Mutating an antibody against a DUF1330 domain-containing protein

The binder covers a short, largely acidic helix on this bacterial protein, together with neighbouring strands and loops that present hydrophobic patches and an arginine. It is an antibody Fv, numbered sequentially along each chain. All structures and binding effects here are model predictions, and experiments might show something different.

Target sequence: MSSAYIIASVTVTNPEQYEDYRRLSTQAMQVHGAEVCVRGGRVEVLEGDWNPGRTVVLKFPTMEAARAFYESAEYQQAKAARLGAAVMRMVCVEGV

Starting design: VH: QVQLVQSGAEVAKPGTSVKLSCKASGYTSDEVFTQWVKQRPGQGLEWIGTIFSEAGYTGYAQKFQGKATLTADKSSKTVYMHLSSLASEDSAVYYCARRPLDDPYFIYYWGQGTSVTVSS VL: DIVMTQSHLSMSTSLGDPVSITCKASQDVSHYLAWYQQKPGQSPRRLIYSASKRLIGVPDRFTGSGAGTDFTFTISSVQAEDLAVYYCQQLRSSVSTFGGGTKLEIK

The two are predicted to dock like this:
């Protein structure tokens, strides 16, 4: 079975509120077995004019596990906490 | 340890402009919010605006729209505040304070303040 | 912008006594409220975040409470080094605002 990745590009507009999201999403990641591969590491543009900004990469054992995390009560509580504090662009991508 | 060093005191004539700086040492991330705060002699704190260094996003209090402009230079780890059309009410101490986005202690690191005096 | 009101410009107290400073918001700021101390000739220092949480290194005598529009900052037993001006700051909006400050004086 292929692993899966949630990849997000985040623009934070309110750091005080975003911290509540960080705490809640960290709890959701722990409950649902997310492996944190990248969380706000330094970004270097190697080619093109694309800069994703703050980048988050989470690894899961399957696509189903990644979707279950996103749809979970724990993550949806975190998502509600970031309303108005960040702009998220987020995908779930199947690994090899 | 993070230290913020602000530029030196400024004396300026009415109608001119000034550019203040706030430089950090001891940190490596551009994921930092810097707020700027004004304090006139014997008066309270006024929030001016904020800038997120990594993305360059800014927000300003309504009173300071058109008066203050925040920019960041990631290579030098310096944030600048440009004050335009100086008048006597702009005479104040200006503080910068930084908060790294992922700081688990929620500490704002404050600069020492820069005095601006507008005199005719 | 959200207006933050500290109704007392100054308060006098005796060493060892409790003191409470209030802050009211013009609209709901939830728990996104911080308290600052500024001693004479110094930069401000944040003491409390999220209305009630102390920053690391802040003594236990400093507490914060409240949510929504009404907030209280308390020093349970005032010490000489607590002579300062205290400010609240709302951080609910992307445009933040400070209260007018309350000067603590020792009798």
């Amino acid at each position: 079975m292929s692993s899966a990745y949630i990849i997000a590009s985040v623009t934070v507009t309110n750091p005080e509120q975003y911290e509540d999201y960080r705490r809640l999403s960290t709890q959701a990641m722990q409950v649902h077995g997310a492996e944190v591969c990248v969380r706000g590491g330094r970004v270097e543009v190697l080619e093109g004019d694309w800069n994703p900004g703050r980048t988050v990469v989470l690894k899961f054992p399957t696509m189903e596990a990644a979707r279950a995390f996103y749809e979970s009560a724990e993550y949806q509580q975190a998502k509600a906490a970031r309303l108005g504090a960040a702009v998220m662009r987020m995908v779930c991508v199947e690994g090899v | 340890q993070v230290q913020l060093v602000q530029s030196g005191a400024e004396v300026a004539k009415p109608g001119t402009s000034v550019k203040l700086s706030c430089k950090a040492s001891g940190y490596t991330s551009d994921e930092v919010f810097t707020q700027w705060v004004k304090q006139r002699p014997g008066q309270g704190l006024e929030w001016i605006g904020t800038i997120f260094s990594e993305a360059g996003y800014t927000g300003y209090a309504q009173k300071f729209q058109g008066k203050a402009t925040l920019t960041a230079d990631k290579s030098s780890k310096t944030v600048y505040m440009h004050l335009s059309s100086l008048a006597s009410e702009d005479s104040a101490v200006y503080y910068c304070a930084r908060r790294p986005l992922d700081d688990p202690y929620f500490i704002y690191y404050w600069g020492q303040g820069t005095s601006v005096t507008v005199s005719s | 912008d959200i207006v933050m009101t500290q109704s007392h410009l100054s308060m006098s107290t005796s060493l060892g006594d409790p003191v409470s400073i209030t802050c009211k918001a013009s609209q709901d700021v939830s728990h996104y409220l911080a308290w600052y101390q500024q001693k004479p000739g110094q930069s401000p220092r944040r003491l409390i975040y999220s209305a009630s949480k102390r920053l690391i290194g802040v003594p236990d005598r400093f507490t914060g409470s409240g949510a929504g529009t009404d907030f209280t900052f308390t020093i349970s037993s005032v010490q000489a080094e607590d002579l300062a001006v205290y400010y609240c700051q709302q951080l609910r909006s992307s445009v933040s605002t400070f209260g007018g400050g309350t000067k603590l004086e020792i009798k």

Each candidate is made from, and compared with, the incumbent: the best design so far.

1. Q: Heavy-chain Glu54 rests against target Gly53, while heavy-chain Ala55 and light-chain Ser96 make no steady contact. Do heavy-chain E54L and A55S with light-chain S96T make the binder stickier? A: Yes, it is predicted to be stickier, and this candidate becomes the incumbent. Heavy-chain Leu54 lies against target Gly53 and Arg54, heavy-chain Ser55 grazes target Thr11, and light-chain Thr96 stays clear. Leucine may suit the arginine's hydrocarbon stem, though the three mutations share the credit.

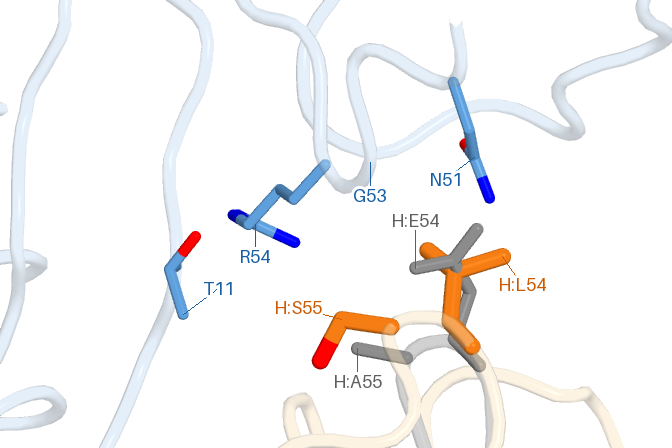
Heavy-chain E54L and A55S near target Thr11, Asn51, Gly53 and Arg54, with old side chains gray, new ones orange and target residues blue. Each close-up shows one of several predicted models, with close polar atoms joined by dashes; the text follows the consensus of the predictions, so the two can differ.

2. Q: Light-chain His31 hydrogen-bonds to target Asp20. How does light-chain H31R change affinity? A: It probably leaves predicted affinity about unchanged, so the incumbent stays. The arginine forms a salt bridge with target Asp20. Exchanging one polar contact for another may gain little once the cost of ordering a long side chain is paid.

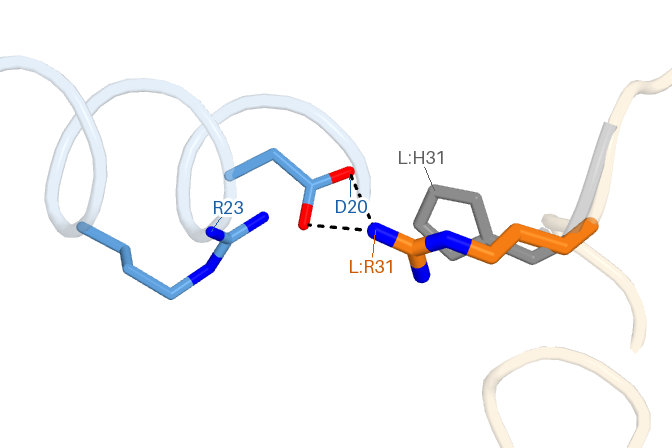
Light-chain H31R with target Asp20 and Arg23.

3. Q: Heavy-chain Phe106 lies against target Glu19. Light-chain Tyr32 covers target Glu16, Gln17 and Asp20, hydrogen-bonding to the last. Is heavy-chain F106P with light-chain Y32H a neutral change? A: No, it is predicted to be detrimental and is dropped. The proline only brushes target Glu16. The histidine keeps the Asp20 hydrogen bond but leans only on Gln17. Reduced coverage of the helix by either residue could be responsible.

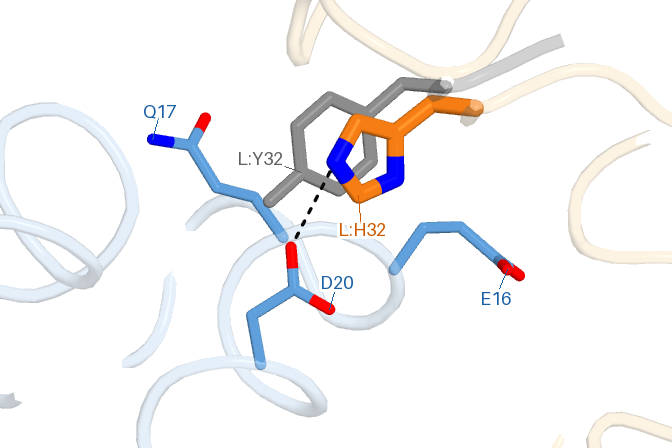
Light-chain Y32H with target Glu16, Gln17 and Asp20.

4. Q: Heavy-chain Leu101 nestles among target Val12, Pro15, Tyr18 and Arg54. Heavy-chain Phe106 touches target Glu19, and light-chain Ser93 skims target Asn14. Do heavy-chain L101Y and F106W with light-chain S93A make the binder stickier? A: No, the prediction is far less sticky, and the incumbent stands. Heavy-chain Tyr101 trades target Pro15 for Arg22, and heavy-chain Arg99 also leaves Pro15. The tryptophan adds target Glu16, while the alanine still skims Asn14. The larger rings may crowd the loop out of its fit.

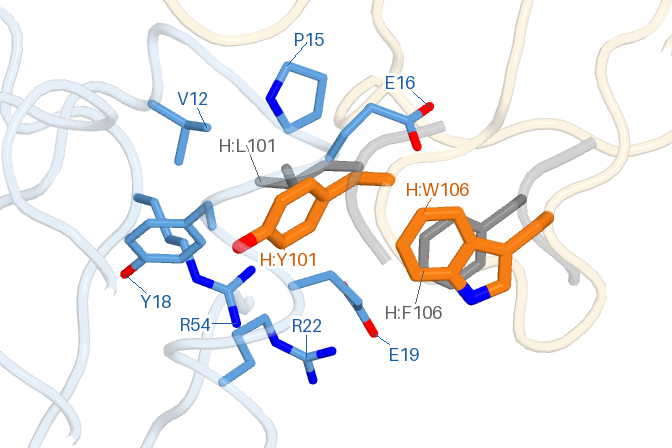
Heavy-chain L101Y and F106W with target Val12, Pro15, Glu16, Tyr18, Glu19, Arg22 and Arg54.

5. Q: Heavy-chain Phe106 contacts target Glu19, and heavy-chain Tyr108 hydrogen-bonds to target Glu16. How do heavy-chain F106V and Y108W change affinity? A: They probably leave modelled affinity much as it is, and neither is kept. The tryptophan preserves the Glu16 bond. The valine loses touch with the target, but heavy-chain Arg99 gains a salt bridge to target Glu19, which may compensate.

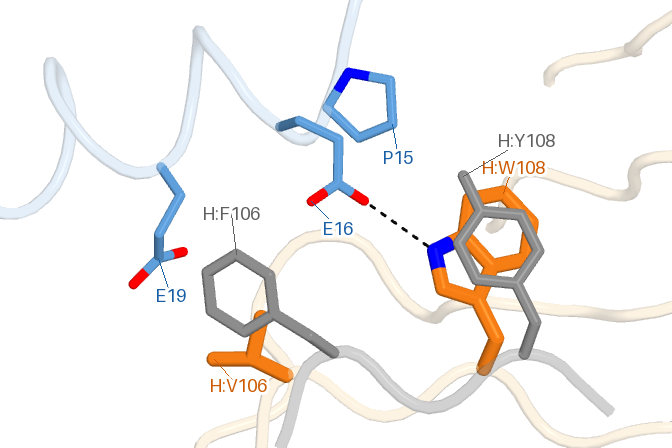
Heavy-chain Y108W and F106V with target Pro15, Glu16 and Glu19.

6. Q: Heavy-chain Phe33 sits on target Val12, Thr13 and Pro15. Heavy-chain Asp102 lies against target Arg22 and forms salt bridges with it and Arg54. Is heavy-chain F33Y with D102G neutral for binding? A: No, the pair is computed to be detrimental and is discarded. The tyrosine hydrogen-bonds to the backbone of target Val12 but leaves Thr13, the glycine backbone bonds to target Glu19, and heavy-chain Arg99 slips off Pro15. The new bonds probably cannot replace the aspartate's salt bridges.

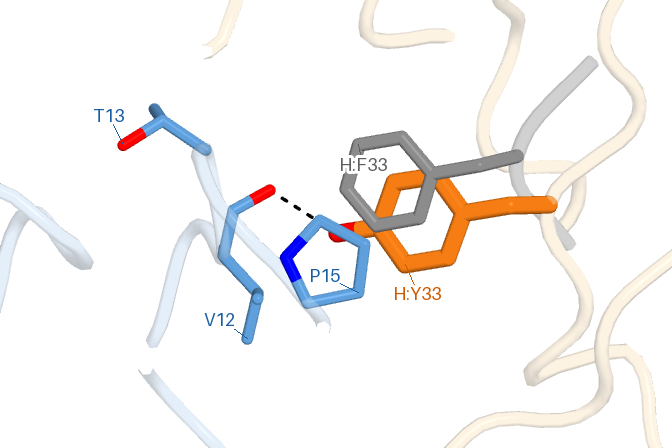
Heavy-chain F33Y with target Val12, Thr13 and Pro15.

7. Q: Heavy-chain Glu31 touches target Gly40 and forms a salt bridge with target Arg54. Does heavy-chain E31D make the binder stickier? A: Yes, stickier in the model, making this the new incumbent. The aspartate has the same partners, so its own contacts do not explain the gain. Nearby, heavy-chain Phe52 settles onto target Val12, Thr13 and Pro15, while heavy-chain Phe33 leaves Val12 and heavy-chain Arg99 leaves Pro15. The shorter acid may seat the binder differently, or cost less to immobilize.

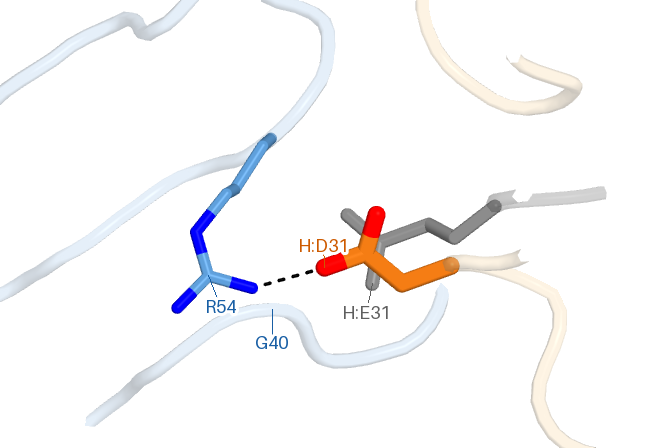
Heavy-chain E31D with target Gly40 and Arg54.

8. Q: Heavy-chain Asp31 pairs with target Arg54, and light-chain Tyr32 lies along the helix, bonded to target Asp20. How do heavy-chain D31E and light-chain Y32F change affinity? A: They probably lower it, by a large predicted margin, and are not kept. The glutamate retains the salt bridge, but heavy-chain Phe52 comes off the target. The phenylalanine covers the same helix residues as tyrosine without the Asp20 hydrogen bond. Losing that hydroxyl likely adds to the cost of reversing candidate 7.

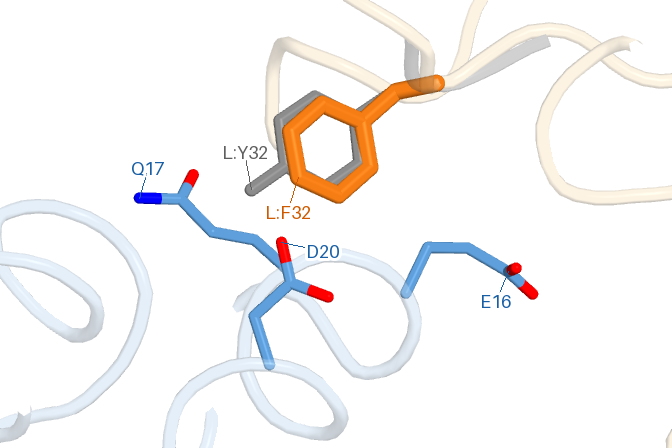
Light-chain Y32F with target Glu16, Gln17 and Asp20.

9. Q: Heavy-chain Asp31 pairs with target Arg54, heavy-chain Asp102 with target Arg22 and Arg54, and light-chain His31 with target Asp20. Are heavy-chain D31E and D102E with light-chain H31R neutral together? A: No, they are expected to be detrimental, so the incumbent holds. Both glutamates keep the salt bridges, but heavy-chain Phe52 again lifts away, and light-chain Arg31 now finds no steady partner. Reversing candidate 7 could be enough to explain this, leaving D102E's effect unknown.

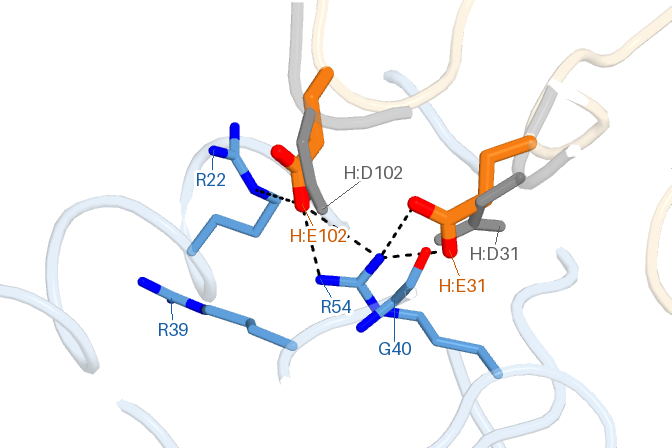
Heavy-chain D102E and D31E with target Arg22, Arg39, Gly40 and Arg54.

10. Q: Heavy-chain Asp102 bridges target Arg22 and Arg54, and heavy-chain Phe106 rests on target Glu19. Light-chain Leu91 touches target Glu16 and bonds through its backbone to target Asn14. Do heavy-chain D102R and F106L with light-chain L91E make the binder stickier? A: No, less sticky by prediction, and the candidate is set aside. The arginine loses the salt bridges and merely grazes target Arg39, Gly40 and Gly41. The leucine still reaches Glu19. The glutamate keeps the backbone bond but puts negative charge beside Glu16. Mismatched charge at either site is a plausible cause.

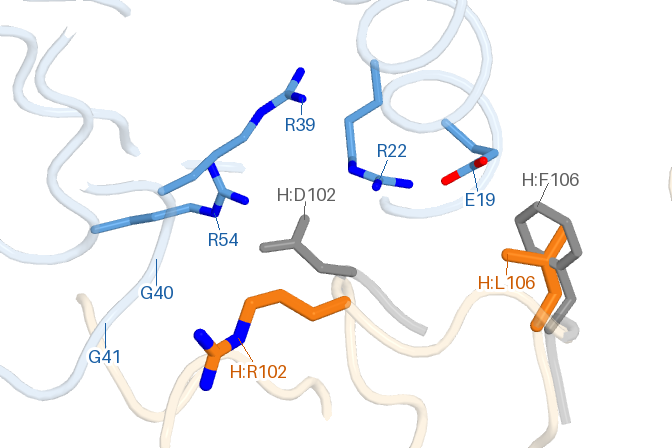
Heavy-chain D102R and F106L with target Glu19, Arg22, Arg39, Gly40, Gly41 and Arg54.

11. Q: Heavy-chain Phe52 covers target Val12, Thr13 and Pro15, while light-chain Tyr32 holds target Glu16, Gln17 and Asp20. How do heavy-chain F52W and light-chain Y32L change affinity? A: They probably lower it sharply, the model says, and both are dropped. The tryptophan shifts to target Thr11, Val12 and Arg54. Heavy-chain Leu54 loses a backbone bond to target Asn51, and heavy-chain Tyr57 leaves Thr11. The new leucine loses Asp20 altogether. That loss and displacement by the bulky tryptophan may both matter.

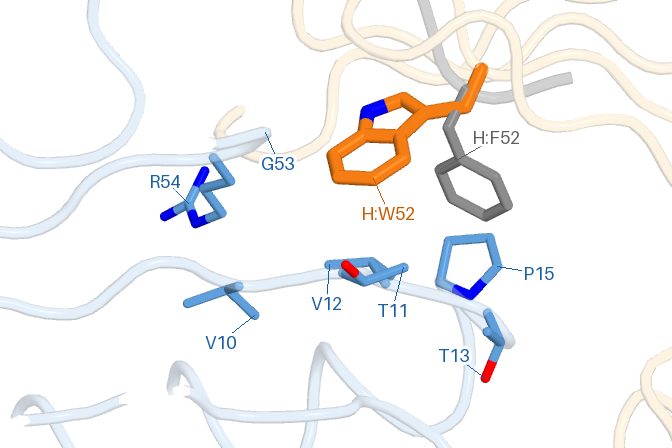
Heavy-chain F52W with target Val10 through Thr13, Pro15, Gly53 and Arg54.

12. Q: Heavy-chain Asp31 lies against target Gly40 and pairs with target Arg54. Is heavy-chain D31A a neutral change? A: No, it is predicted to be detrimental, and the aspartate stays. Alanine makes no lasting contact, and heavy-chain Phe52 withdraws, as it does with glutamate here. Together these variants suggest that both the charge and the length of aspartate count.

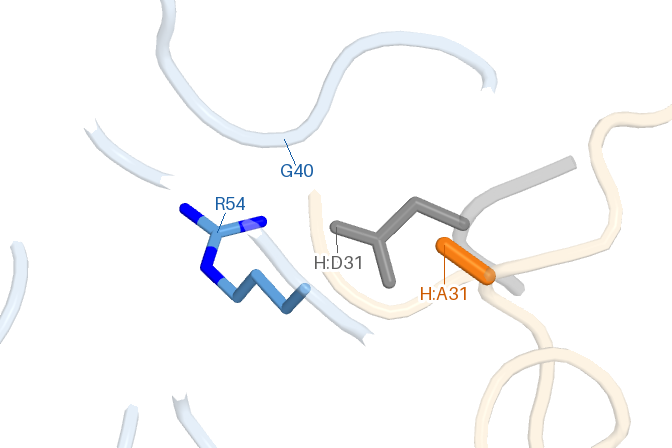
Heavy-chain D31A with target Gly40 and Arg54.

13. Q: Heavy-chain Phe52 rests on target Val12, Thr13 and Pro15, and heavy-chain Phe106 on target Glu19. Do heavy-chain F52N and F106Y make the binder stickier? A: Yes, the pair is computed to be stickier and gives a new incumbent. The asparagine has no steady contact, but heavy-chain Phe33 returns to Val12. The tyrosine keeps its ring against Glu19 and adds a hydrogen bond to it. That bond may help, though neither mutation is tested alone, and the Phe52 contacts appear dispensable.

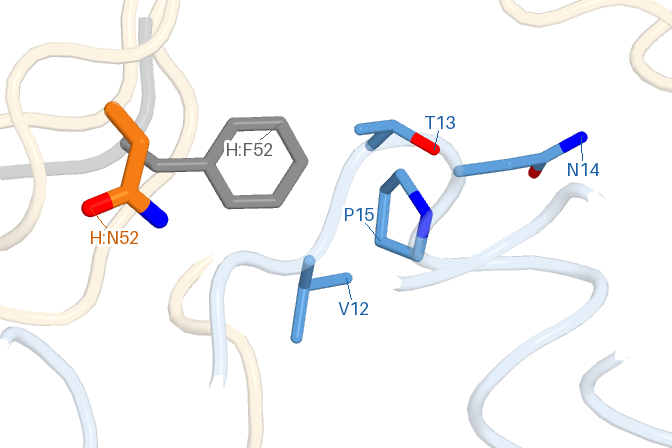
Heavy-chain F52N with target Val12, Thr13, Asn14 and Pro15.

14. Q: Light-chain Tyr32 lies over target Glu16 and Gln17 and hydrogen-bonds to Asp20. How does light-chain Y32T change affinity? A: It probably lowers it, with a large computed loss, so tyrosine remains. Threonine reaches only Glu16. Light-chain His31 also loses its Asp20 bond and heavy-chain Asp102 fits less closely against target Arg22, though heavy-chain Arg99 gains a salt bridge to target Glu19. This lone mutation suggests that a hydroxyl needs the ring's reach and surface to be useful here.

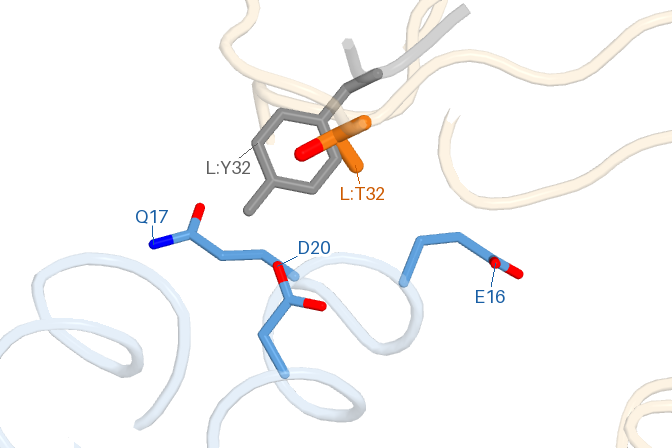
Light-chain Y32T with target Glu16, Gln17 and Asp20.

15. Q: Heavy-chain Leu54 contacts target Gly53 and Arg54, with a backbone bond to target Asn51. Heavy-chain Tyr106 touches and bonds to target Glu19. Is heavy-chain L54E with Y106G neutral? A: No, it is modelled as detrimental and is not adopted. The glutamate touches target Val43 and Gly53, giving up Asn51 and Arg54, and the glycine makes no steady contact. Losses at either site could account for the decline.

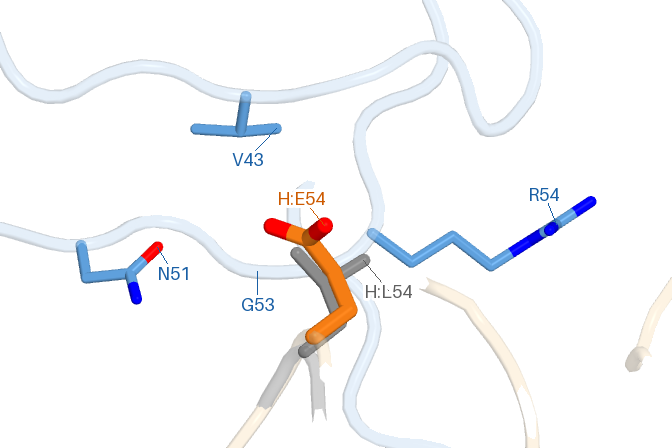
Heavy-chain L54E with target Val43, Asn51, Gly53 and Arg54.

16. Q: Heavy-chain Tyr57 lies on target Thr11 and Thr13, and light-chain Ser94 brushes target Thr13 and Asn14. Do heavy-chain Y57H and light-chain S94N make the binder stickier? A: No, it is predicted to be less sticky, and the incumbent stays. The histidine keeps only Thr13, which the asparagine just grazes. Heavy-chain Leu54 and Tyr108 lose their bonds to target Asn51 and Glu16, respectively. The smaller ring may support the interface less well, though either mutation could cause these shifts.

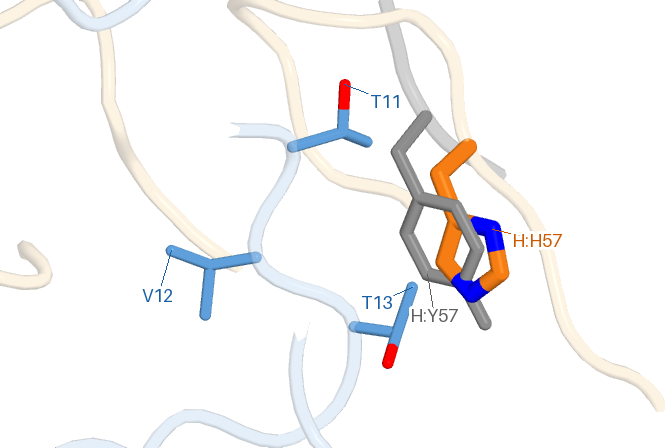
Heavy-chain Y57H with target Thr11, Val12 and Thr13.

The best design overall is candidate 13, carrying heavy-chain E31D, F52N, E54L, A55S and F106Y with light-chain S96T. It is predicted to bind far better than the starting design, and its modelled interface is a confident one.

Final design: VH: QVQLVQSGAEVAKPGTSVKLSCKASGYTSDDVFTQWVKQRPGQGLEWIGTINSLSGYTGYAQKFQGKATLTADKSSKTVYMHLSSLASEDSAVYYCARRPLDDPYYIYYWGQGTSVTVSS VL: DIVMTQSHLSMSTSLGDPVSITCKASQDVSHYLAWYQQKPGQSPRRLIYSASKRLIGVPDRFTGSGAGTDFTFTISSVQAEDLAVYYCQQLRSSVTTFGGGTKLEIK

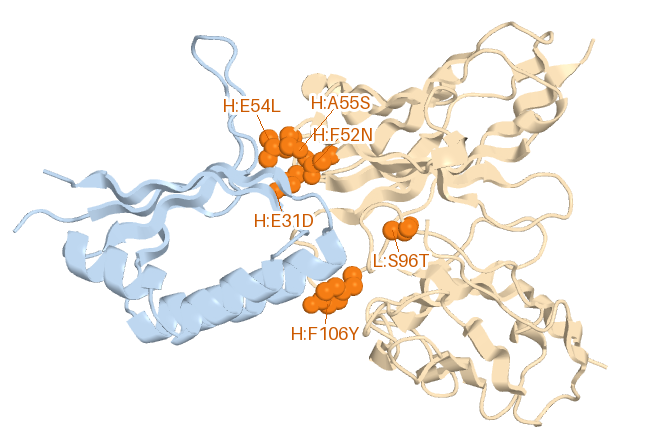
The final complex, with the target pale blue, the binder pale orange and side chains that differ from the start as orange spheres.

What does this target want? Along its acidic helix, the predictions favor side chains that combine surface contact with hydrogen bonding. Light-chain Tyr32, reaching target Asp20, is the clearest case, and heavy-chain Tyr106 plays a similar part at target Glu19. Heavy-chain Arg99 and Tyr108 and light-chain Arg46 surround target Glu16, while the backbone of light-chain Leu91 and Arg92 holds target Asn14.

Facing target Arg22 and Arg54, the predictions favor acids: aspartate specifically at heavy-chain 31 and, on less direct evidence, a negative charge at heavy-chain 102. Heavy-chain Phe33 and Leu101 cover the hydrophobic patch at target Val12 and Pro15, with heavy-chain Leu54 and Tyr57 on the adjoining loop and strand.

The predictions argue against replacing light-chain Tyr32 or heavy-chain Asp31. More tentatively, since these mutations come in combinations, they disfavor larger rings at heavy-chain 52 and 101, loss of the acid at heavy-chain 102, and a negative charge beside target Glu16.